# A nanobody against an ABM domain protein, one edit at a time

The starting design is a 115-residue nanobody that sits against a mostly helical surface of its target, a bacterial ABM domain-containing protein. All structures and effects described here are computed, and none has been confirmed by experiment.

Target sequence: MKDQEITVVYKWTAKAEKGNELKAIYEQVEKQMKENEPGALRVDCFFNESTGVLLVLDLFKDSDALGFHLGTTAAGHFPELLQIAQPGPFLFCGEVPEQLQQAAIGMGLDATFAPKAFGFERSIV

Starting nanobody: QLQLVESGGGLVQAGGSMRLSCAASRNVENYVVGWHRQAPGKQRELVAKIFVKYPYYADSVKGRFTISRDNTKNTVYLQMNSLKVEDTAVYYCAALRIGRGAEYWGQGTQVTVSS

Folding the sequences together gives this model.
């Protein structure tokens, strides 16, 4: 089950004085993912005020959830994001099919792909 | 430099079917390609789009419209079934290269649904 999951870790670096706008756009990205993408299992956004860097962790159920995200929410916001921030790098962790890898490269993303080698998850309540 | 040419529009009775075609001047496999429509006096709205093999549909057309692609012909299709008068609009093909933010539009094709 979880061996199909894909994690994408990436950043956006806001242009001068665009940090608040970057955060506001990503609040909408998160909202749209939560509402429209049941295969998006976790989204965490971390923002460094002094550098203008937004770090994002997306966890997808599988590669189909990743492909759906790229074609919908991501595609819808990329043009406006490019006006105010520099994308990348994008680190794709898990089993990403070659067709999606080629699509990410063809889109112009600074992308790195690595399948899972090992790891664990601890449940603490 | 990407050119998009729509075809297949026209007049159709409510409840009927119609297929639109969007022919691209080059390979668009790495683009999000889709259809938007604009009814008189309304804003242009997304109808359907496809990225790789992953389609998306607006709620108003889900279950009635199907988007598909033939990459050997650089063509994207919109099959419209169970047409309603409110589907009357100019339908535009659009292609977006996500990482570049580049967006290309066709000239549009009129679809008119009569009651």
């Amino acid at each position: 089950m979880k061996d199909q999951e894909i994690t994408v870790v990436y950043k956006w670096t806001a242009k001068a004085e665009k940090g608040n706008e970057l955060k506001a756009i990503y609040e909408q990205v998160e909202k749209q993912m939560k509402e429209n993408e049941p295969g998006a299992l976790r989204v965490d956004c971390f923002f460094n005020e002094s550098t203008g860097v937004l770090l994002v962790l997306d966890l997808f159920k599988d590669s189909d959830a990743l492909g759906f995200h790229l074609g919908t929410t991501a595609a819808g916001h990329f043009p406006e994001l490019l006006q105010i921030a520099q994308p990348g790098p994008f680190l794709f962790c898990g089993e990403v099919p070659e067709q999606l890898q080629q699509a990410a490269i063809g889109m112009g993303l600074d992308a790195t792909f690595a399948p899972k080698a090992f790891g664990f998850e601890r449940s603490i309540v | 430099q990407l050119q998009l040419v729509e075809s297949g529009g026209g007049l159709v009775q409510a409840g009927g079917s119609m297929r639109l075609s969007c022919a691209a001047s080059r390979n668009v496999e790495n683009y999000v390609v889709g259809w938007h429509r604009q009814a008189p006096g309304k804003q242009r709205e997304l109808v359907a789009k496809i990225f790789v093999k992953y389609p998306y549909y607006a709620d108003s057309v889900k279950g009635r419209f199907t988007i598909s692609r033939d990459n050997t012909k650089n063509t994207v299709y919109l099959q419209m079934n169970s047409l309603k008068v409110e589907d009357t609009a100019v339908y535009y093909c659009a292609a977006l290269r996500i990482g570049r933010g580049a967006e290309y539009w066709g000239q549009g094709t009129q679809v008119t649904v009569s009651s």

Residues are numbered sequentially along each chain, without an antibody numbering scheme. The nanobody's CDR2 lays Lys49, Phe51, Tyr54 and Tyr56 along the target's helical stretch from Asp64 to Thr72, while Phe51 and Val52 reach a second stretch, from Gln99 to Met107. In CDR1, Asn30 rests against the target's Gly106. CDR3, from Leu96 to Gly99, spans the target's Ala75, Phe78, Pro79, Gly106 and Met107.

Each variant makes one edit to the template, meaning the best design so far.

## CDR2 and the target's helices

The first variant carries K53Y, and its predicted effect is negative. Lys53 only brushes the target's Asp64, whereas the tyrosine lies against the target's Gln99. A positive charge near the acidic Asp64 may be worth more than that new packing, and Lys53 stays.

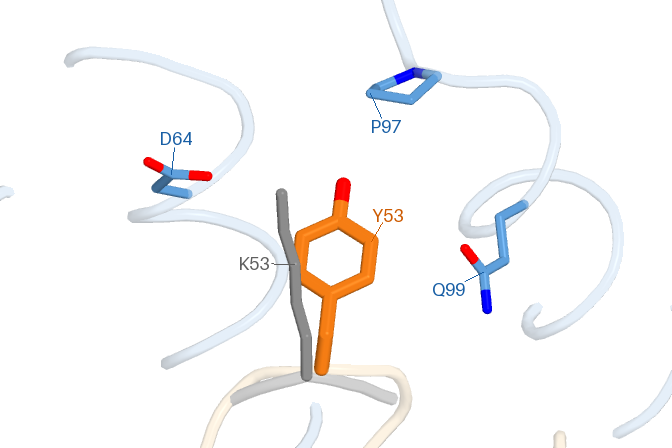
K53Y near Asp64, Pro97 and Gln99, with the old side chain in gray, the new one in orange and the target's residues in blue. Each close-up shows one of several predicted models, with close polar atoms joined by dashes; the text follows the consensus of the predictions, so the two can differ.

Y56M also has a negative predicted effect. Tyr56 rests against the target's Phe68 and Thr72, and methionine keeps only Thr72. A flexible chain seems a poor substitute for one aromatic ring meeting another.

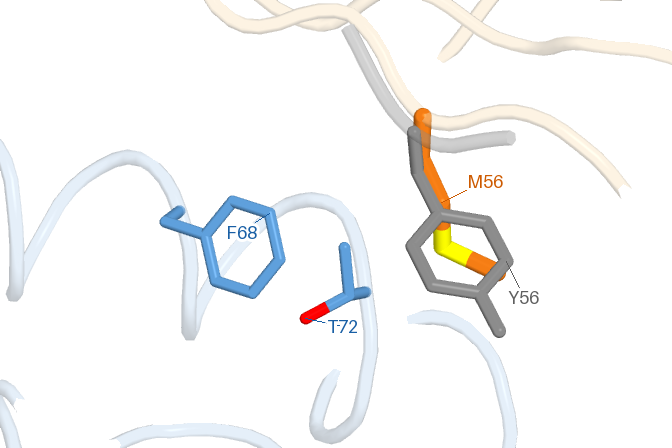
Y56M beside the target's Phe68 and Thr72.

For F51M, the predicted effect is strongly negative. Phe51 bridges the two helical stretches, touching the target's Leu70 and Gly71 on one side and Ala103 and Met107 on the other. With methionine, the nanobody cannot be placed with confidence. Glycine and alanine leave shallow spaces on a helix surface, which a broad, rigid ring probably fills better.

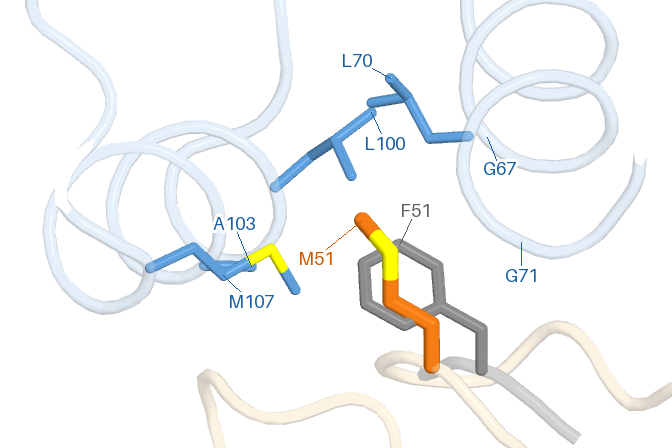
F51M among the target's Gly67, Leu70, Gly71, Leu100, Ala103 and Met107.

K49R is about neutral in the prediction. Lys49 hydrogen-bonds to the target's backbone at Gly71 and Thr72 and leans on Thr72. Arginine keeps the bond to Thr72 and shifts its packing to the target's Ala75. Elsewhere, the binder's Val32 and Phe51 pick up the target's Ala75 and Leu100, respectively. The gains and losses appear to cancel, and the template keeps lysine.

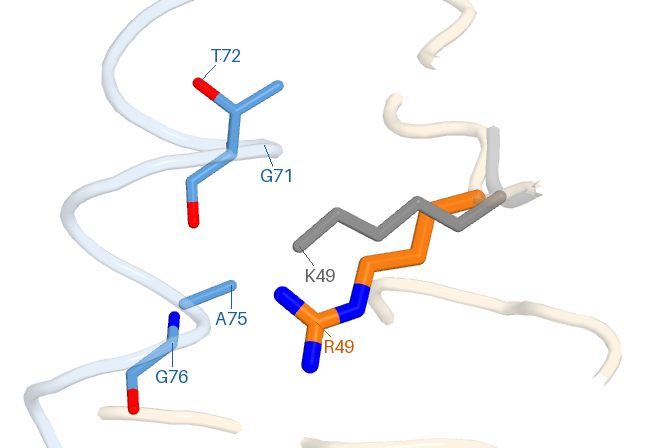
K49R with the target's Gly71, Thr72, Ala75 and Gly76.

Y54R has a large negative predicted effect. Tyr54 hydrogen-bonds to the target's Asp64 and lies over both Asp64 and Gly67. Arginine might seem a natural partner for aspartate, but this variant yields no reliable model of the complex. That suggests the flat ring's fit against the helix supplies something a complementary charge cannot.

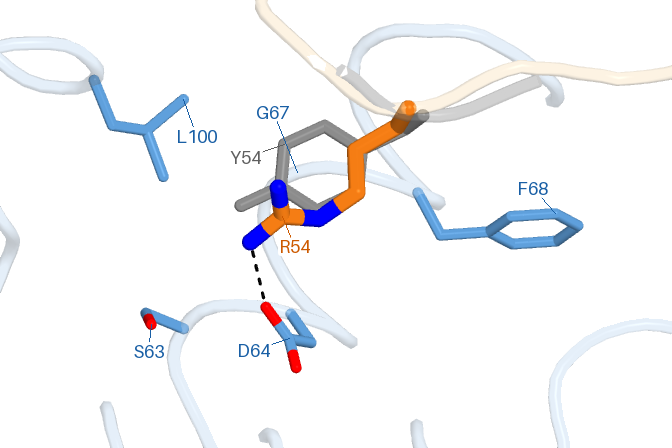
Y54R near the target's Ser63, Asp64, Gly67, Phe68 and Leu100.

## Around the target's Gly106 and Met107

In CDR3, I98V has a positive predicted effect. Isoleucine and valine both sit against the target's Ala75, Phe78 and Met107, so the contacts do not explain the gain. Valine is similarly branched and hydrophobic but one carbon smaller, and it may simply fit more easily. Val98 joins the template.

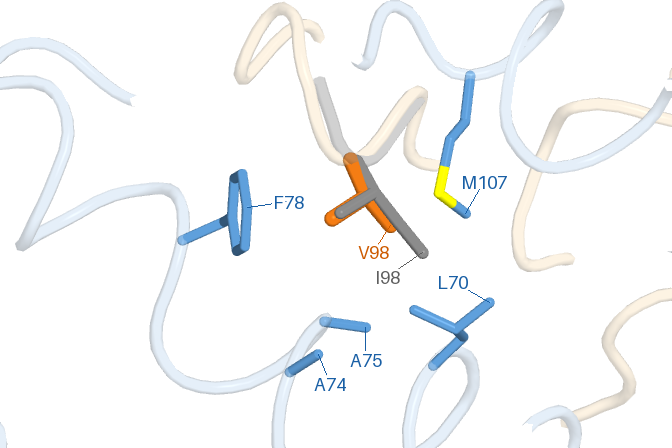
I98V among the target's Leu70, Ala74, Ala75, Phe78 and Met107.

With N30S in CDR1, the predicted effect is again positive. In the current template, Asn30 touches the target's Gly106 and hydrogen-bonds to its backbone. Serine keeps the packing without the bond, and the binder's Phe51 gains contact with the target's Leu100. A smaller residue may let the neighboring surfaces settle together. The template now carries N30S/I98V.

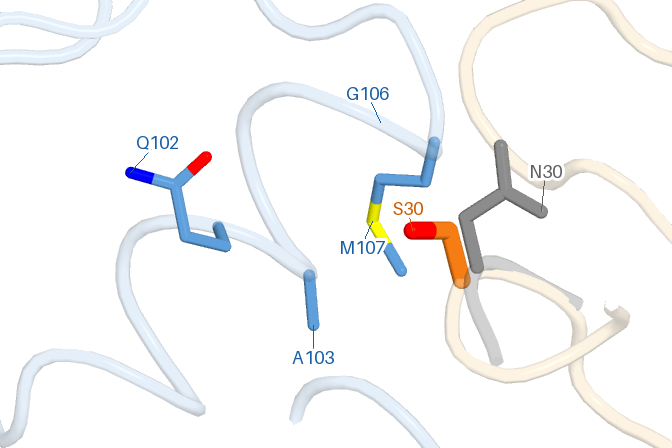
N30S facing the target's Gln102, Ala103, Gly106 and Met107.

## The flanks of CDR1 and CDR2

P55K leaves the prediction essentially unchanged. Proline and lysine alike only graze the target's Phe68. Elsewhere, the binder's Glu29 gains a hydrogen bond and packing with the target's Gln99, and its Lys53 forms a salt bridge with the target's Asp64. These additions bring no clear benefit, so Pro55 remains.

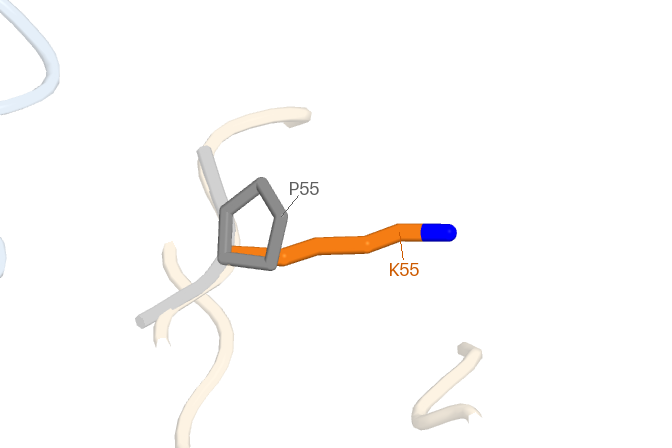
P55K, with no target residue close enough to be drawn.

The predicted effect of S30R is strongly negative. Ser30 sits against the target's Gly106, and with arginine in its place the nanobody's position becomes uncertain. Serine does better than asparagine here and arginine far worse than serine, which points to limited room, although the added charge could also matter.

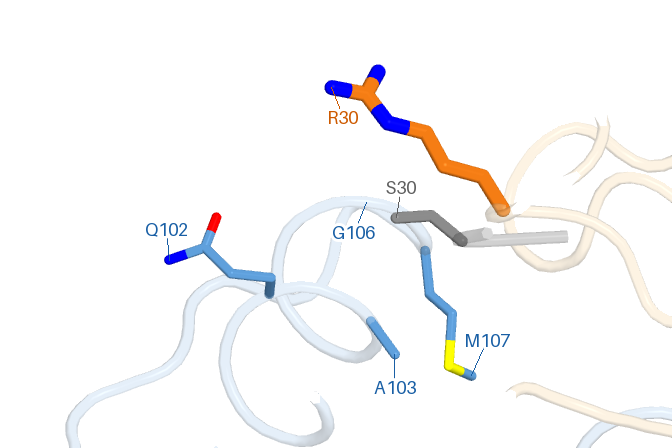
S30R opposite the target's Gln102, Ala103, Gly106 and Met107.

K53Y returns on the N30S/I98V template, and this time its predicted effect is strongly negative. The tyrosine again trades a glancing contact with the target's Asp64 for packing against Gln99. In addition, the binder's Phe51 loses the target's Leu100, and its Arg97 loses the target's Met107. The ring may be nudging the whole nanobody out of position.

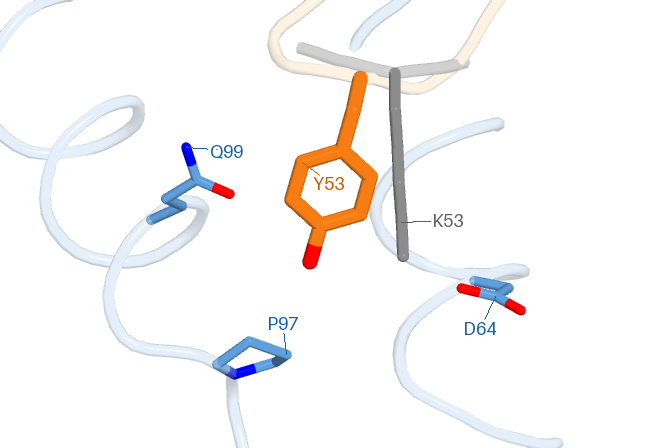
K53Y with the target's Asp64, Pro97 and Gln99.

## The CDR3 loop and the target's Phe68 patch

R100M comes out about neutral in predicted effect. Arginine and methionine both lie against the target's Gly108, so the contact seems not to depend on charge. The template keeps Arg100.

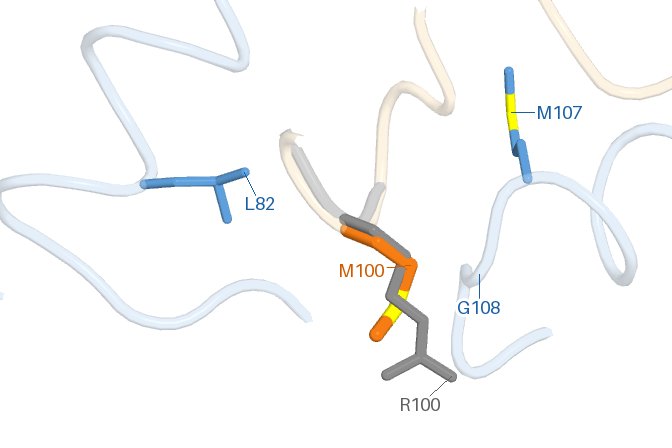
R100M near the target's Leu82, Met107 and Gly108.

Next door, G101Y has a sharply negative predicted effect. Gly101 scarcely reaches the target's Leu82, while tyrosine settles against its Pro79. Meanwhile the binder's Phe51 and Arg97 lose their packing with the target's Leu100 and Met107. The loop may need glycine's small size or its unusual backbone freedom.

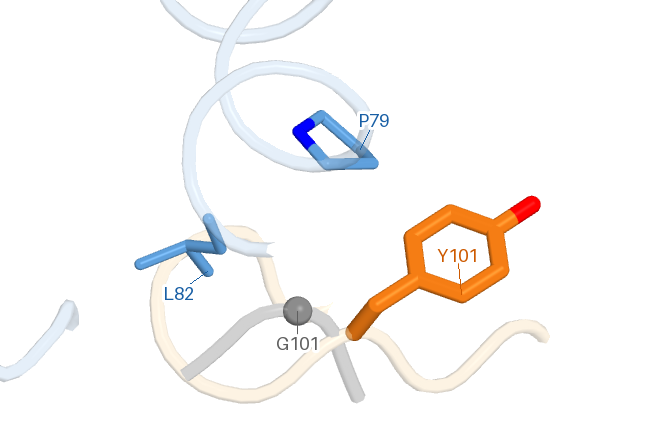
G101Y beside the target's Pro79 and Leu82.

Back in CDR2, Y56R gives a negative predicted effect. Like methionine before it, arginine holds on to the target's Thr72 but gives up Phe68, and a new hydrogen bond from the binder's Glu29 to the target's Gln99 does not compensate. Two quite different replacements lose the same contact, which strengthens the case for an aromatic ring here.

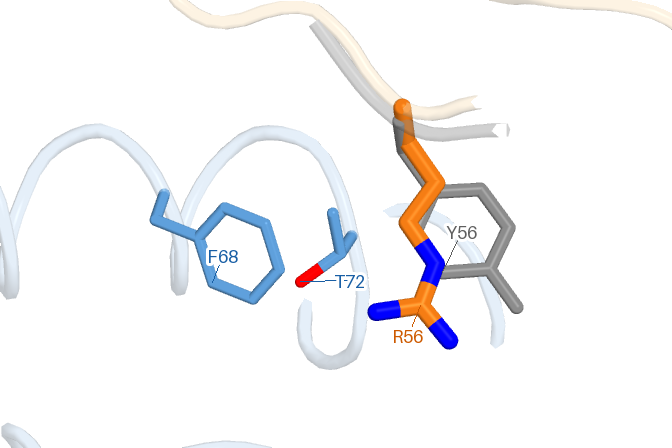
Y56R next to the target's Phe68 and Thr72.

For G99F in CDR3, the predicted effect is strongly negative. Gly99 makes a backbone-to-backbone hydrogen bond with the target's Met107. Phenylalanine preserves it and adds packing against the target's Trp12, Phe78, Leu82, Met107, Gly108 and Leu109, while the binder's Glu29 gains its bond to the target's Gln99.

However, the binder's Phe51, Leu96 and Arg97 lose their packing with the target's Leu100, Ala75 and Met107, respectively. The ring plausibly acts as a wedge, making contacts of its own at the expense of the wider fit. Gly99 stays.

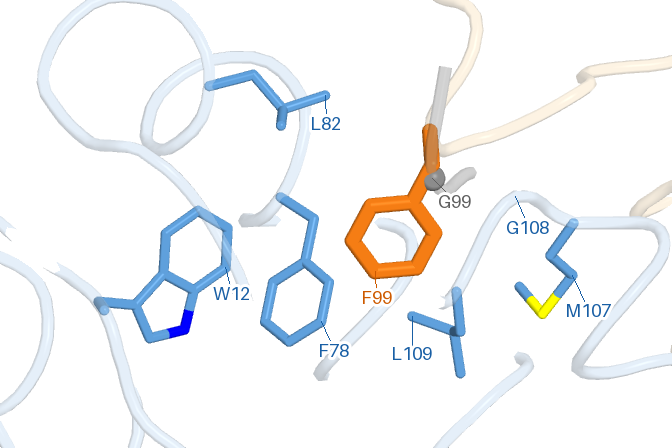
G99F among the target's Trp12, Phe78, Leu82, Met107, Gly108 and Leu109.

## Along the target's helix from Gln99 to Met107

The predicted effect of V52L, in CDR2, is positive. Val52 touches only the target's Gln99, whereas the longer leucine also reaches Leu100 and Ala103. Other contacts appear as well: the binder's Glu29 and Lys49 hydrogen-bond to the target's Gln99 and Thr72 backbone, respectively, and its Phe51 meets the target's Gly67. Leucine probably extends the hydrophobic patch around Phe51 without crowding it. Leu52 enters the template.

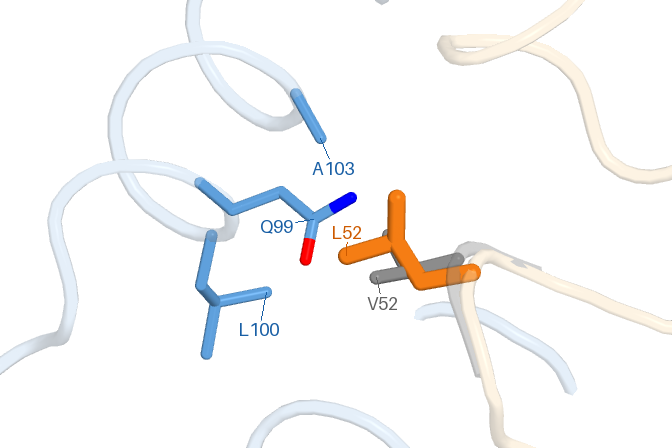
V52L against the target's Gln99, Leu100 and Ala103.

In CDR3, R97V has a negative predicted effect. Arg97 hydrogen-bonds to the backbone of the target's Gly106 and lies against Met107. Valine retains the packing, but its side chain cannot donate a hydrogen bond, and the binder's Val32 also loses touch with the target's Gly71. The missing bond is a likely cause, and Arg97 is kept.

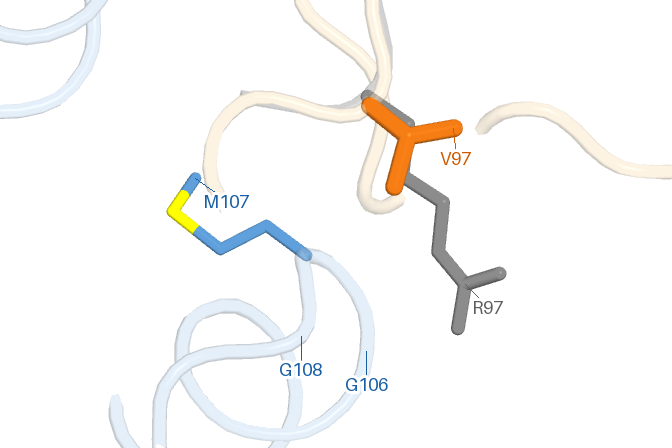
R97V near the target's Gly106, Met107 and Gly108.

## The whole interface

The best design overall is N30S/V52L/I98V. Together these modest edits have a strongly positive predicted effect relative to the start, and the interface is modelled with confidence.

Final nanobody: QLQLVESGGGLVQAGGSMRLSCAASRNVESYVVGWHRQAPGKQRELVAKIFLKYPYYADSVKGRFTISRDNTKNTVYLQMNSLKVEDTAVYYCAALRVGRGAEYWGQGTQVTVSS

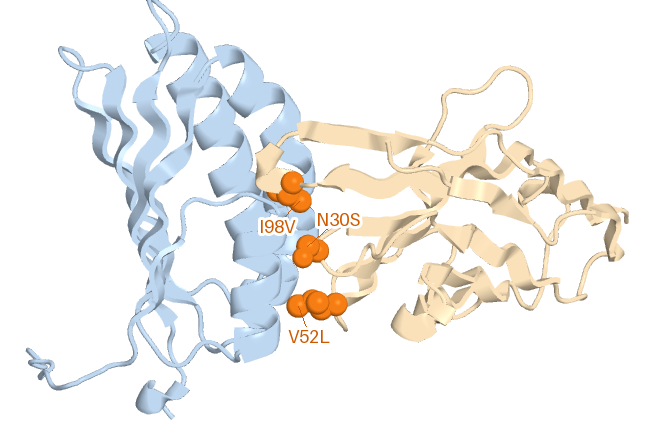
The final complex, with the target in pale blue, the binder in pale orange and the side chains that differ from the start as orange spheres.

Against this target, the predictions favor an aromatic CDR2. Phe51 bridges the two helical stretches, Tyr54 covers the target's Asp64 and Gly67, and Tyr56 meets its Phe68 and Thr72. Beside these rings, the favored choices are leucine at binder position 52, long enough to reach the target's Leu100 and Ala103, and lysine at 53, which forms a salt bridge with the target's Asp64 in the final model. Either lysine or arginine at 49 can bond to the target's backbone.

In CDR1 and CDR3, the predictions favor compact residues where the chains come close: serine at 30, valine at 98 against the target's Ala75, Phe78 and Met107, and glycine at 99 and 101. They also favor keeping the hydrogen bonds from Arg97 and Gly99 to the target's backbone. Binder positions 55 and 100 look more tolerant, though each was tested with only one alternative.

The edits to avoid are those that swap the CDR2 rings for flexible chains, remove the hydrogen-bond donor at 97, or put bulky groups at 30, 53, 99 or 101. In these models the target rewards small adjustments in size that leave the surrounding contacts in place.